A binder to this site on a bacterial DUF3127 domain-containing protein faced a mixed chemical problem. Aromatic side chains lay among lysines, arginines and glutamates on a surface built mostly of β-strands, so covering the rings also meant accommodating the neighbouring charges. All structures and changes in binding described here were computed, not measured in the laboratory.

The target sequence was: MYELSGTVKQIFEEKTFGSGFNVREFVVTTEADKYPQDICLQCVKEKVEMVNQLKEGEKVKVSFDLRGREYQGRYFVNLNAWKVESAGAGSDSSNNGDEPPPFDPSDEILDEEPPF

The starting binder, a nanobody, was: QVQLQESGGGLVQAGESLRLSCAASGGTSLIQESGWFRQAPGKEREFVASINRYGGTRYAMDFVKGRFTISRDNSKNTLYLQMNSLKPEDTAVYYCAALVVLIDYDEDAVYDYWGQGTQVTVSS

Here is the predicted structure of the unmutated complex.
């Protein structure tokens, strides 16, 4: 279970892969000390609607999970957002249905040689 | 869907340079790794170079790294291959490739995308 807070810096176009795997990415600039970070998060499938409601410059708190996968010996990780709240209230976070479960930091690891 | 279009191929003399370009569209921020492969007539396609979304590069062999350089311009969604000191044995169709890895709670998907290729011919 992970959270970050910051300001929406960029919202990418929604894309669909295969027969219906919808994805939309967005970037949040963290408001930590003097070294803010631009963190790219993605929403998939029905959660993409949360990104459709965002605007650049909006202050948000994002709840996300670490989603990892091995493929041919290479390891990939995505930050999958499942709730986005406006900085001033939680009322914008009416995320019904498929909330991602908490994910333990101990990620799954598979041994295979990379394709590249 | 990611679409890739190569350009910059052609006929050159040995010792000359070429820069190949690969323009990407359709979900380009989702590309985890992209790269170049080549295929000479009658031979199998072989890896040339790749660059991941974090800027890490890989090259097939040391002599390729010494003559070829992969780079990327994220503002233009364009991948480059700078080929210097070209030799007749570099003659091949050069292909741009991209890997997209999508991960959800109960499913994930992996997609390989390929361009149509651009011919590079190096005469002696």
């Amino acid at each position: 279970m992970y959270e970050l807070s910051g300001t929406v810096k960029q919202i990418f176009e929604e894309k669909t892969f295969g027969s219906g795997f919808n994805v939309r990415e967005f970037v949040v600039t963290t408001e930590a000390d003097k070294y803010p970070q631009d963190i790219c998060l993605q929403c998939v499938k029905e959660k993409v609607e949360m990104v459709n409601q965002l605007k650049e410059g909006e202050k948000v708190k994002v709840s996300f999970d670490l989603r990892g996968r091995e493929y041919q010996g290479r390891y990939f990780v995505n930050l999958n957002a499942w709730k986005v709240e406006s900085a001033g209230a939680g009322s914008d976070s009416s995320n019904n249905g498929d909330e991602p479960p908490p994910f333990d930091p101990s990620d799954e690891i598979l041994d295979e040689e990379p394709p590249f | 869907q990611v679409q890739l279009q190569e350009s910059g191929g052609g006929l050159v003399q040995a010792g000359e340079s070429l820069r190949l370009s690969c323009a990407a569209s359709g979900g380009t921020s989702l590309i985890q790794e992209s790269g170049w492969f080549r295929q000479a007539p009658g031979k199998e396609r072989e890896f040339v170079a790749s660059i991941n979304r974090y800027g890490g590069t890989r090259y097939a062999m040391d002599f390729v790294k010494g003559r070829f350089t992969i780079s990327r311009d994220n503002s233009k969604n364009t991948l480059y291959l700078q080929m210097n000191s070209l030799k007749p044995e570099d003659t091949a169709v050069y292909y741009c490739a991209a890997l997209v890895v999508l991960i959800d709670y109960d499913e994930d998907a992996v997609y390989d995308y390929w361009g149509q290729g651009t011919q590079v011919t190096v005469s002696s």

Residues were numbered sequentially along each chain rather than by an antibody scheme. Each variant introduced substitutions into the working design, the best binder up to that point.

The first variant combined Leu30→Tyr in CDR1 with Val110→Ile in CDR3. Leu30 had rested on target Lys15, Phe17, Val23 and Glu25, and Val110 on target Tyr71. The pair was flagged as probably binding more tightly than the start, and became the working design. Tyr30 kept the packing and added hydrogen bonds to the target backbone at Glu13 and Glu25, while Ile110 also reached target Arg69. Either addition could have outweighed the lost hydrogen bond between binder Gln32 and target Asn78.

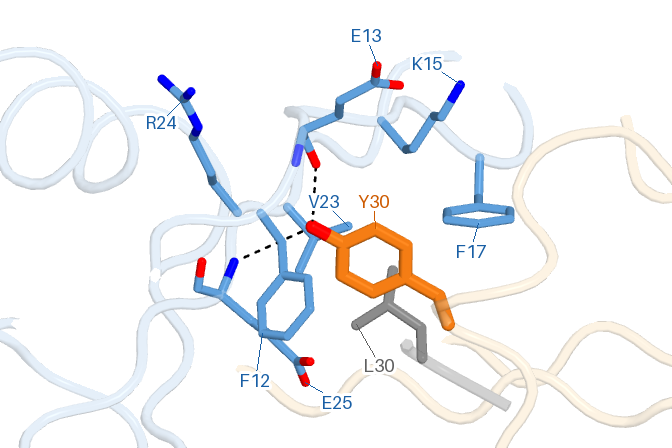
Leu30→Tyr is shown near target Glu13, Phe17 and Glu25, with the old side chain gray, the new one orange and target residues blue. The close-ups each come from a single predicted structure, whose polar contacts are dashed; the text counts only contacts that most of the models share.

Gly27→Asp and Asp108→Ser replaced a glycine that grazed target Lys15 and Phe17 and an aspartate salt-bridged to target Arg69. The computed result was a loss of binding relative to the working design. In a shifted pose, Asp27 paired with Lys15 and Ser108 hydrogen-bonded to Arg69. The new salt bridge may not have repaid the one surrendered.

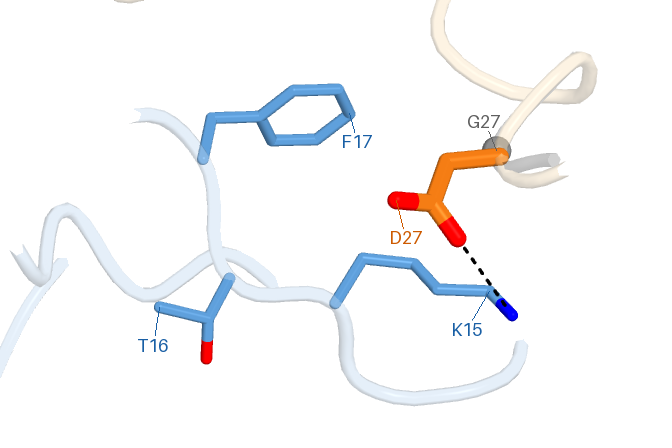
Gly27→Asp is shown near target Lys15, Thr16 and Phe17, with the old binder laid onto the new pose.

Gly27→Val, Arg58→Thr and Tyr111→Met altered the same glycine, an arginine beside the like-charged target Arg74, and a tyrosine lying on target Phe17 and Gly18. This sequence was predicted to bind more loosely. It could not be placed reliably on the target, so no contacts explained the decline.

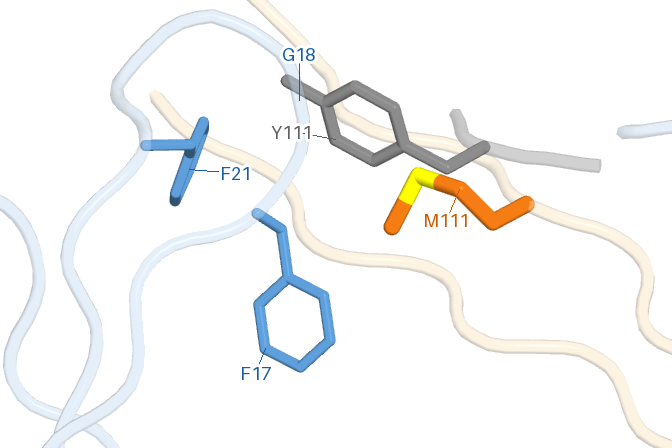
Tyr111→Met is shown with target Phe17, Gly18 and Phe21.

Next came Ile103→Leu and Glu107→Ser. Ile103 had lain along target Arg67, Gly68, Arg69 and Asn78, while Glu107 had touched target Phe21 and paired with Lys45. Once both were made, the modelled interaction was strengthened, and they were carried forward. Leu103 kept the same partners, including a backbone hydrogen bond to target Asn80, and Ser107 hydrogen-bonded to Lys45 and touched target Glu108. The pose shifted and binder Tyr105 met target Phe103, suggesting a better overall fit.

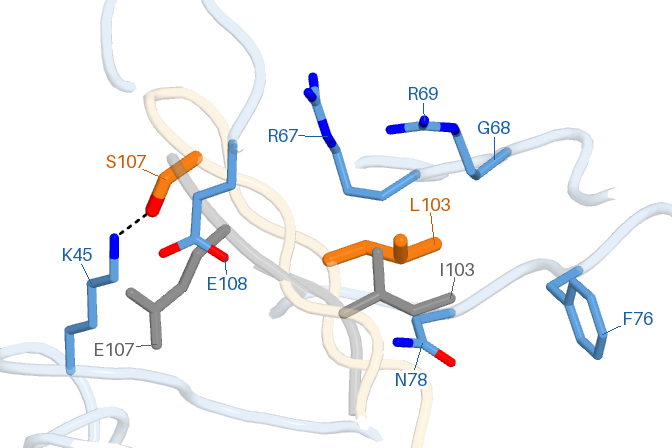
Ile103→Leu and Glu107→Ser are shown with target Lys45, Arg67, Arg69 and Glu108.

Arg53→Lys, Leu99→Ile and Ser107→Gly changed residues that engaged, respectively, target Glu25, the Tyr71 and Phe76 rings, and Lys45. Their predicted effect on binding, judged against the working design, was a reduction. Lys53 and Ile99 preserved their contacts, but Gly107 only brushed target Phe21, and binder Asp106 lost its salt bridge to Lys45. A weaker hold on that lysine was a plausible cause.

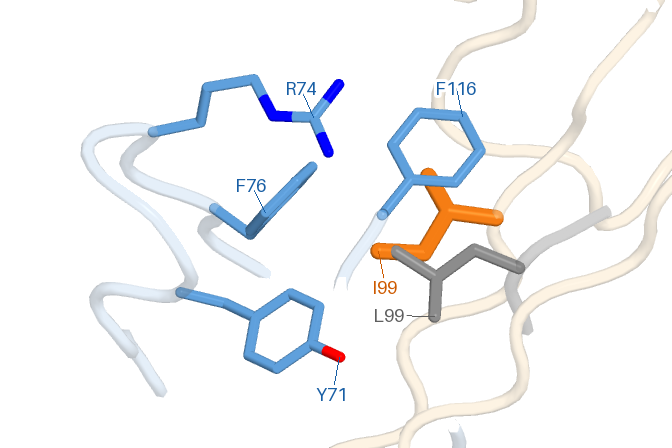
Leu99→Ile is shown with target Tyr71, Arg74 and Phe76.

Val101→His, Tyr105→Ile and Tyr111→Lys all fell in CDR3. Val101 had touched target Phe76, Tyr105 target Arg67, Pro101 and Phe103, and Tyr111 target Phe17 and Gly18. The variant was expected to lose much affinity. No dependable pose emerged, so a penalty for placing polar groups against aromatic rings remained conjecture.

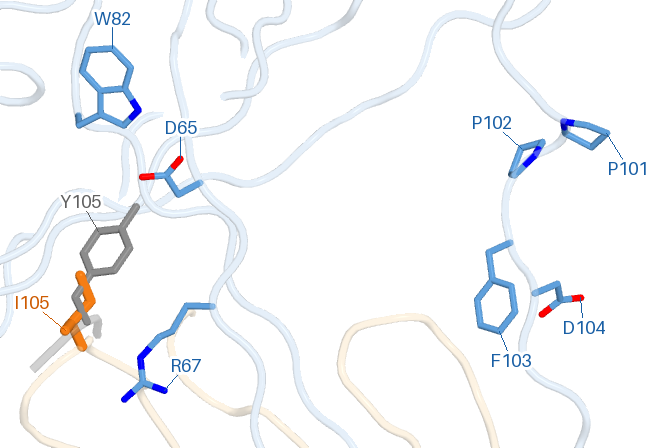
Tyr105→Ile is shown with target Arg67, Pro101 and Phe103.

Asp104→Ser and Ile110→Glu replaced an aspartate that touched target Val44 and paired with Lys45, and an isoleucine covering target Arg69 and Tyr71. The combination was flagged as probably binding far more loosely than the working design. Ser104 contacted target Phe21 and Arg67 instead, and Glu110 formed a salt bridge with Arg69. That pairing apparently could not offset the loss of the Lys45 bridge and of nonpolar packing, including some by binder Tyr105.

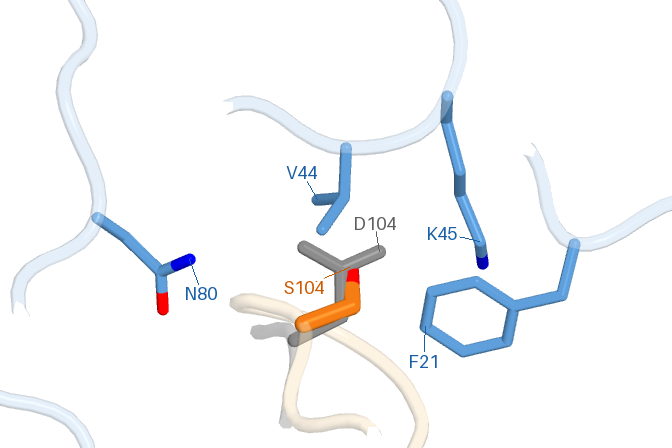
Asp104→Ser is shown with target Phe21, Val44 and Lys45.

Tyr30→Leu and Ile110→Val restored starting residues where the tyrosine had bonded to the target backbone and the isoleucine had spanned target Arg69 and Tyr71. When binding was examined, the computed result was a loss. Leu30 packed without the hydrogen bonds, and Val110 reached only Tyr71. This supported the value of the larger pair, without separating their contributions.

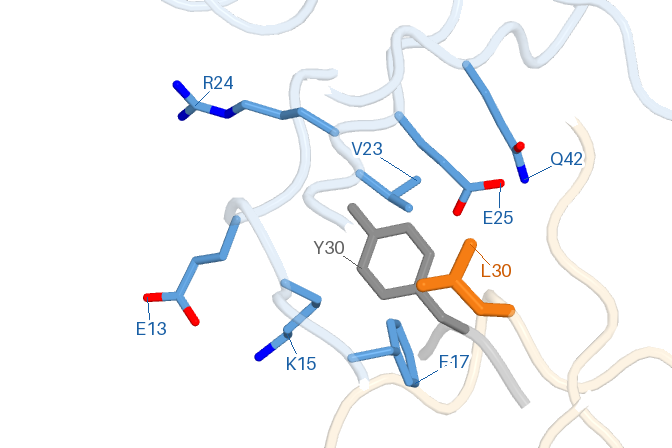
Tyr30→Leu is shown with target Glu13, Lys15, Phe17 and Glu25.

Ser50→Asp changed a CDR2 residue at the fringe of target Arg74, and the accompanying Tyr111→Ile changed the ring on target Phe17 and Gly18. The sequence containing both was predicted to bind about as tightly as the working design, which was retained. Asp50 formed a salt bridge with Arg74, and Ile111 kept only the Phe17 contact. The two effects may have been small, or may have cancelled.

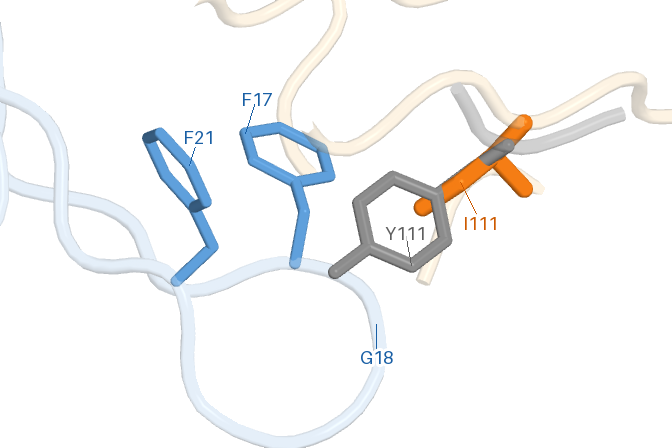
Tyr111→Ile is shown with target Phe17, Gly18 and Phe21.

Val101→Phe and Tyr111→Phe put phenylalanine where valine had met target Phe76 and tyrosine had met target Phe17 and Gly18. With these in place, the modelled interaction was severely undermined. Both residues kept their partners, and Phe101 added target Tyr71 and Asn78, so the contacts explained little. Binder Asp112 did lose its hydrogen bond to Tyr71, perhaps through crowding, but the missing hydroxyl at position 111 could also have mattered.

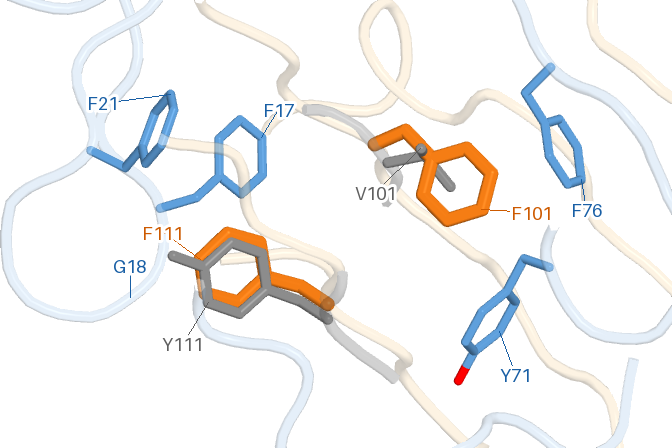
Val101→Phe and Tyr111→Phe are shown with target Phe17, Tyr71 and Phe76.

Tyr30→Leu, Leu103→Ile and Ser107→Glu reverted residues that contacted, respectively, the target backbone at Glu13 and Glu25, the Arg67 to Arg69 strand with Asn78, and Lys45. The predicted effect on binding was a large reduction. Leu30 lacked the hydrogen bonds and left target Lys15, and Ile103 no longer reached Asn78. The salt bridge that Glu107 regained with Lys45 seemed insufficient compensation.

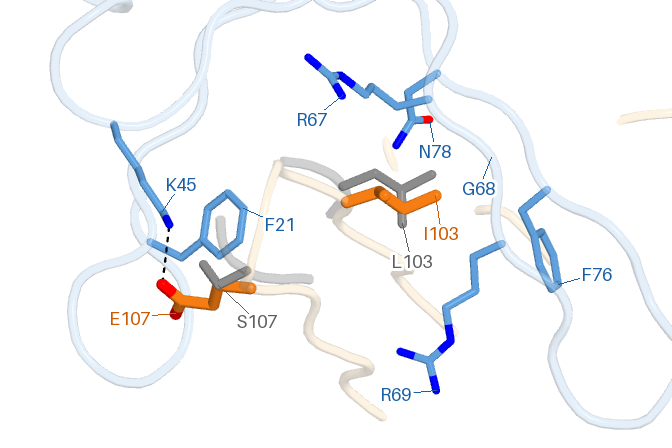
Leu103→Ile and Ser107→Glu are shown with target Phe21, Lys45, Arg67 and Asn78.

Gln32→Asn, Ser107→Trp and Tyr111→Ile were then made together. Gln32 had touched target Phe76, Ser107 target Lys45 and Glu108, and Tyr111 target Phe17 and Gly18. The variant gained predicted affinity and became the working design. Trp107 lay against target Phe21 and Lys45, with a backbone hydrogen bond to the latter, while Asn32 and Ile111 stayed on Phe76 and Phe17. An indole can cover both a ring and a lysine's aliphatic stem, which made it a likely contributor, though it was never tested alone.

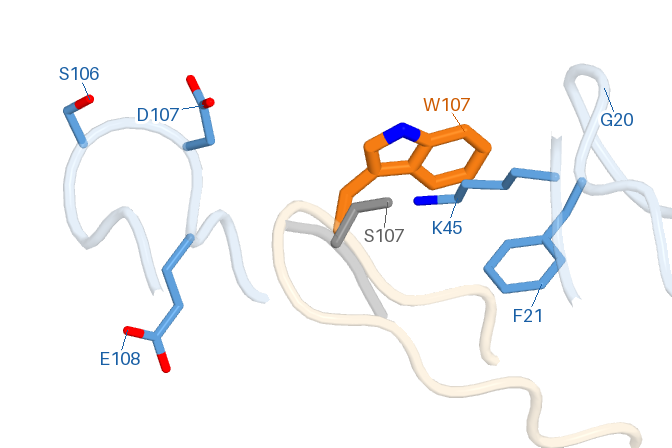
Ser107→Trp is shown with target Phe21, Lys45 and Glu108.

Ser50→Val, Leu103→Gln and Tyr105→Asp followed. Ser50 had scarcely reached target Phe116, Leu103 had lined target Arg67 to Arg69, and Tyr105 had touched target Asp65, Arg67 and Pro101. This set was flagged as probably binding much more loosely. The pose moved, with Val50 grazing target Arg74, Gln103 hydrogen-bonding to target Arg67 and Asn78, and Asp105 pairing with target Lys47. These polar contacts apparently failed to replace the strand packing, the backbone bond to target Asn80 and lost links to target Lys45.

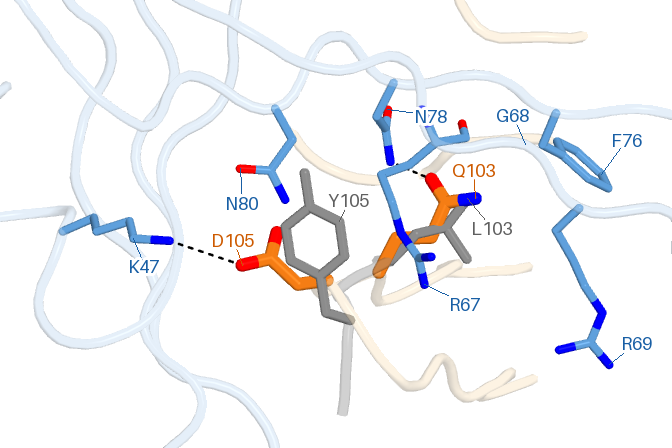
Leu103→Gln and Tyr105→Asp are shown with target Lys47, Arg67, Asn78 and Asn80.

Ser29→Tyr, Tyr105→Glu and Ile111→Tyr replaced a serine just within reach of target Glu25, the tyrosine on target Asp65, Arg67 and Pro101, and the isoleucine on target Phe17. The computed result was a gain over the working design, and all three were kept. Tyr29 rested on target Phe12 and hydrogen-bonded to Glu25, Glu105 formed a salt bridge with Arg67, and Tyr111 recovered target Gly18. Wider aromatic coverage and charge pairing could each have helped.

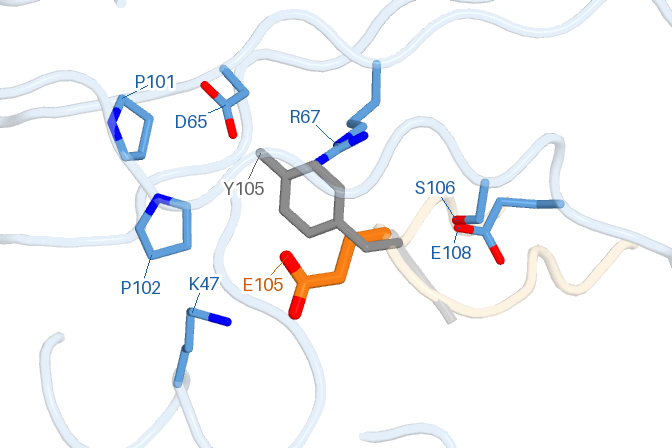
Tyr105→Glu is shown with target Asp65, Arg67 and Pro101.

Gly27→Asn and Tyr111→Gln revisited the glycine skirting target Lys15 and Phe17 and the tyrosine on target Phe17 and Gly18. This sequence was predicted to bind far more loosely. Its position on the target was uncertain, leaving open whether the glycine's backbone freedom or the tyrosine's packing was the greater loss.

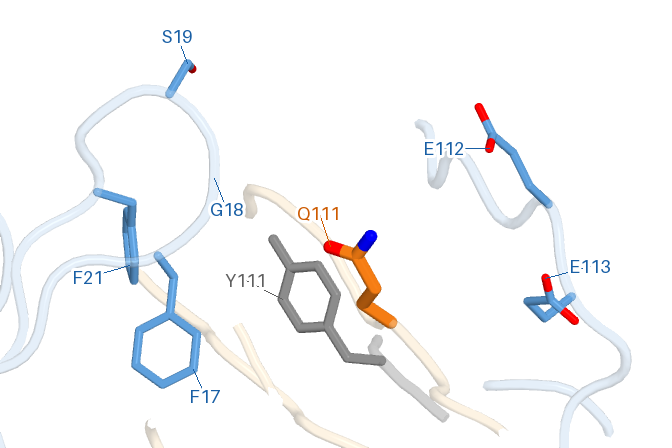
Tyr111→Gln is shown with target Phe17, Gly18 and Phe21.

Tyr54→Lys changed a residue with no consistent target contact, and Leu102→Ile one nestled among target Phe17, Phe21 and Val23. Once both were made, the modelled interaction was greatly weakened. Lys54 likewise found no stable partner, whereas Ile102 lost Val23, and binder Glu105 and Trp107 lost contacts with target Arg67 and Lys45. Branching nearer the backbone probably fitted this hollow poorly, although an indirect effect of Lys54 was not excluded.

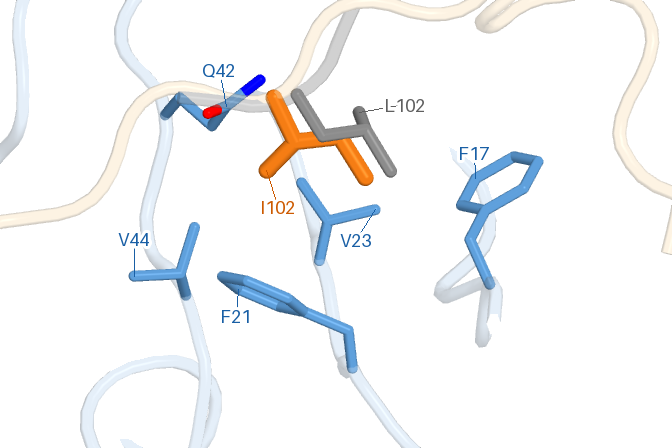
Leu102→Ile is shown with target Phe17, Phe21 and Val23.

Asp108→Asn and Asp112→Glu altered one aspartate paired with target Arg69 and another hydrogen-bonded to target Tyr71. Judged against the working design, the predicted effect was a reduction in binding. Glu112 kept its bond and added target Phe116, but Asn108 touched target Asp111 in place of Arg69, and binder Trp107 lost its packing against target Lys45. As with serine earlier, removing the charge at position 108 was a plausible cause.

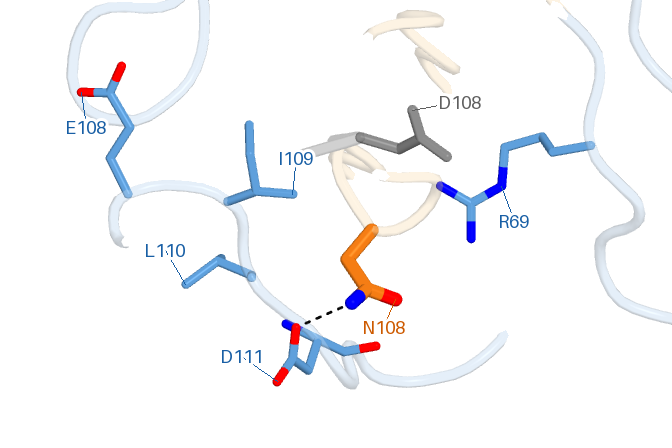
Asp108→Asn is shown with target Arg69, Glu108 and Asp111.

The best design overall was therefore the fourteenth variant, which differed from the start by Ser29→Tyr, Leu30→Tyr, Gln32→Asn, Ile103→Leu, Tyr105→Glu, Glu107→Trp and Val110→Ile. It was predicted to bind far better than the start, with moderate confidence in its modelled interface.

Its sequence was: QVQLQESGGGLVQAGESLRLSCAASGGTYYINESGWFRQAPGKEREFVASINRYGGTRYAMDFVKGRFTISRDNSKNTLYLQMNSLKPEDTAVYYCAALVVLLDEDWDAIYDYWGQGTQVTVSS

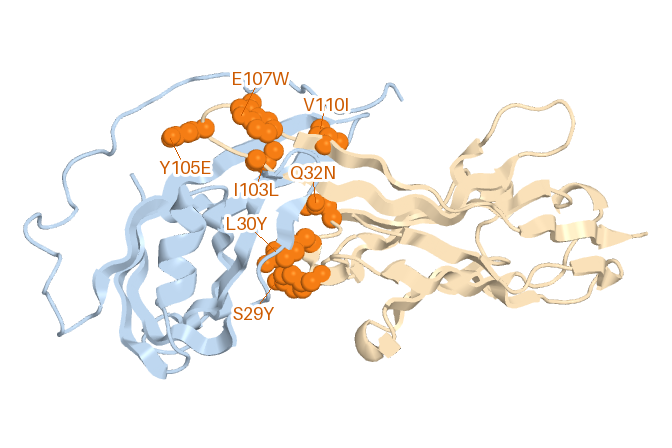
The final complex is shown with the target pale blue, the binder pale orange and side chains that differ from the start as orange spheres.

Taken together, the predictions favored a binder whose CDR3 laid well-fitted nonpolar side chains on the target's rings and strands. These were Leu102 among target Phe17, Phe21 and Val23, Leu103 along target Arg67 to Arg69, Trp107 on target Phe21 and Lys45, and Leu99, Val101 and Ile110 around target Tyr71 and Phe76. Tyr111 covered target Phe17, where isoleucine also appeared tolerable. Around this core, binder Asp104, Glu105 and Asp108 matched target Lys45, Arg67 and Arg69, while CDR1 tyrosines at positions 29 and 30 combined packing with hydrogen bonds near target Glu25.

Because substitutions always came in groups, the preferences at single positions remained inferences. On that footing, the predictions disfavored replacing binder Gly27, enlarging Val101, placing β-branched residues at 102 or 103 or a polar one at 103, neutralizing 104 or 108, charging 110, and putting long, flexible chains at 111. A new salt bridge was generally not favored when it came at the expense of established packing or an existing charge pair.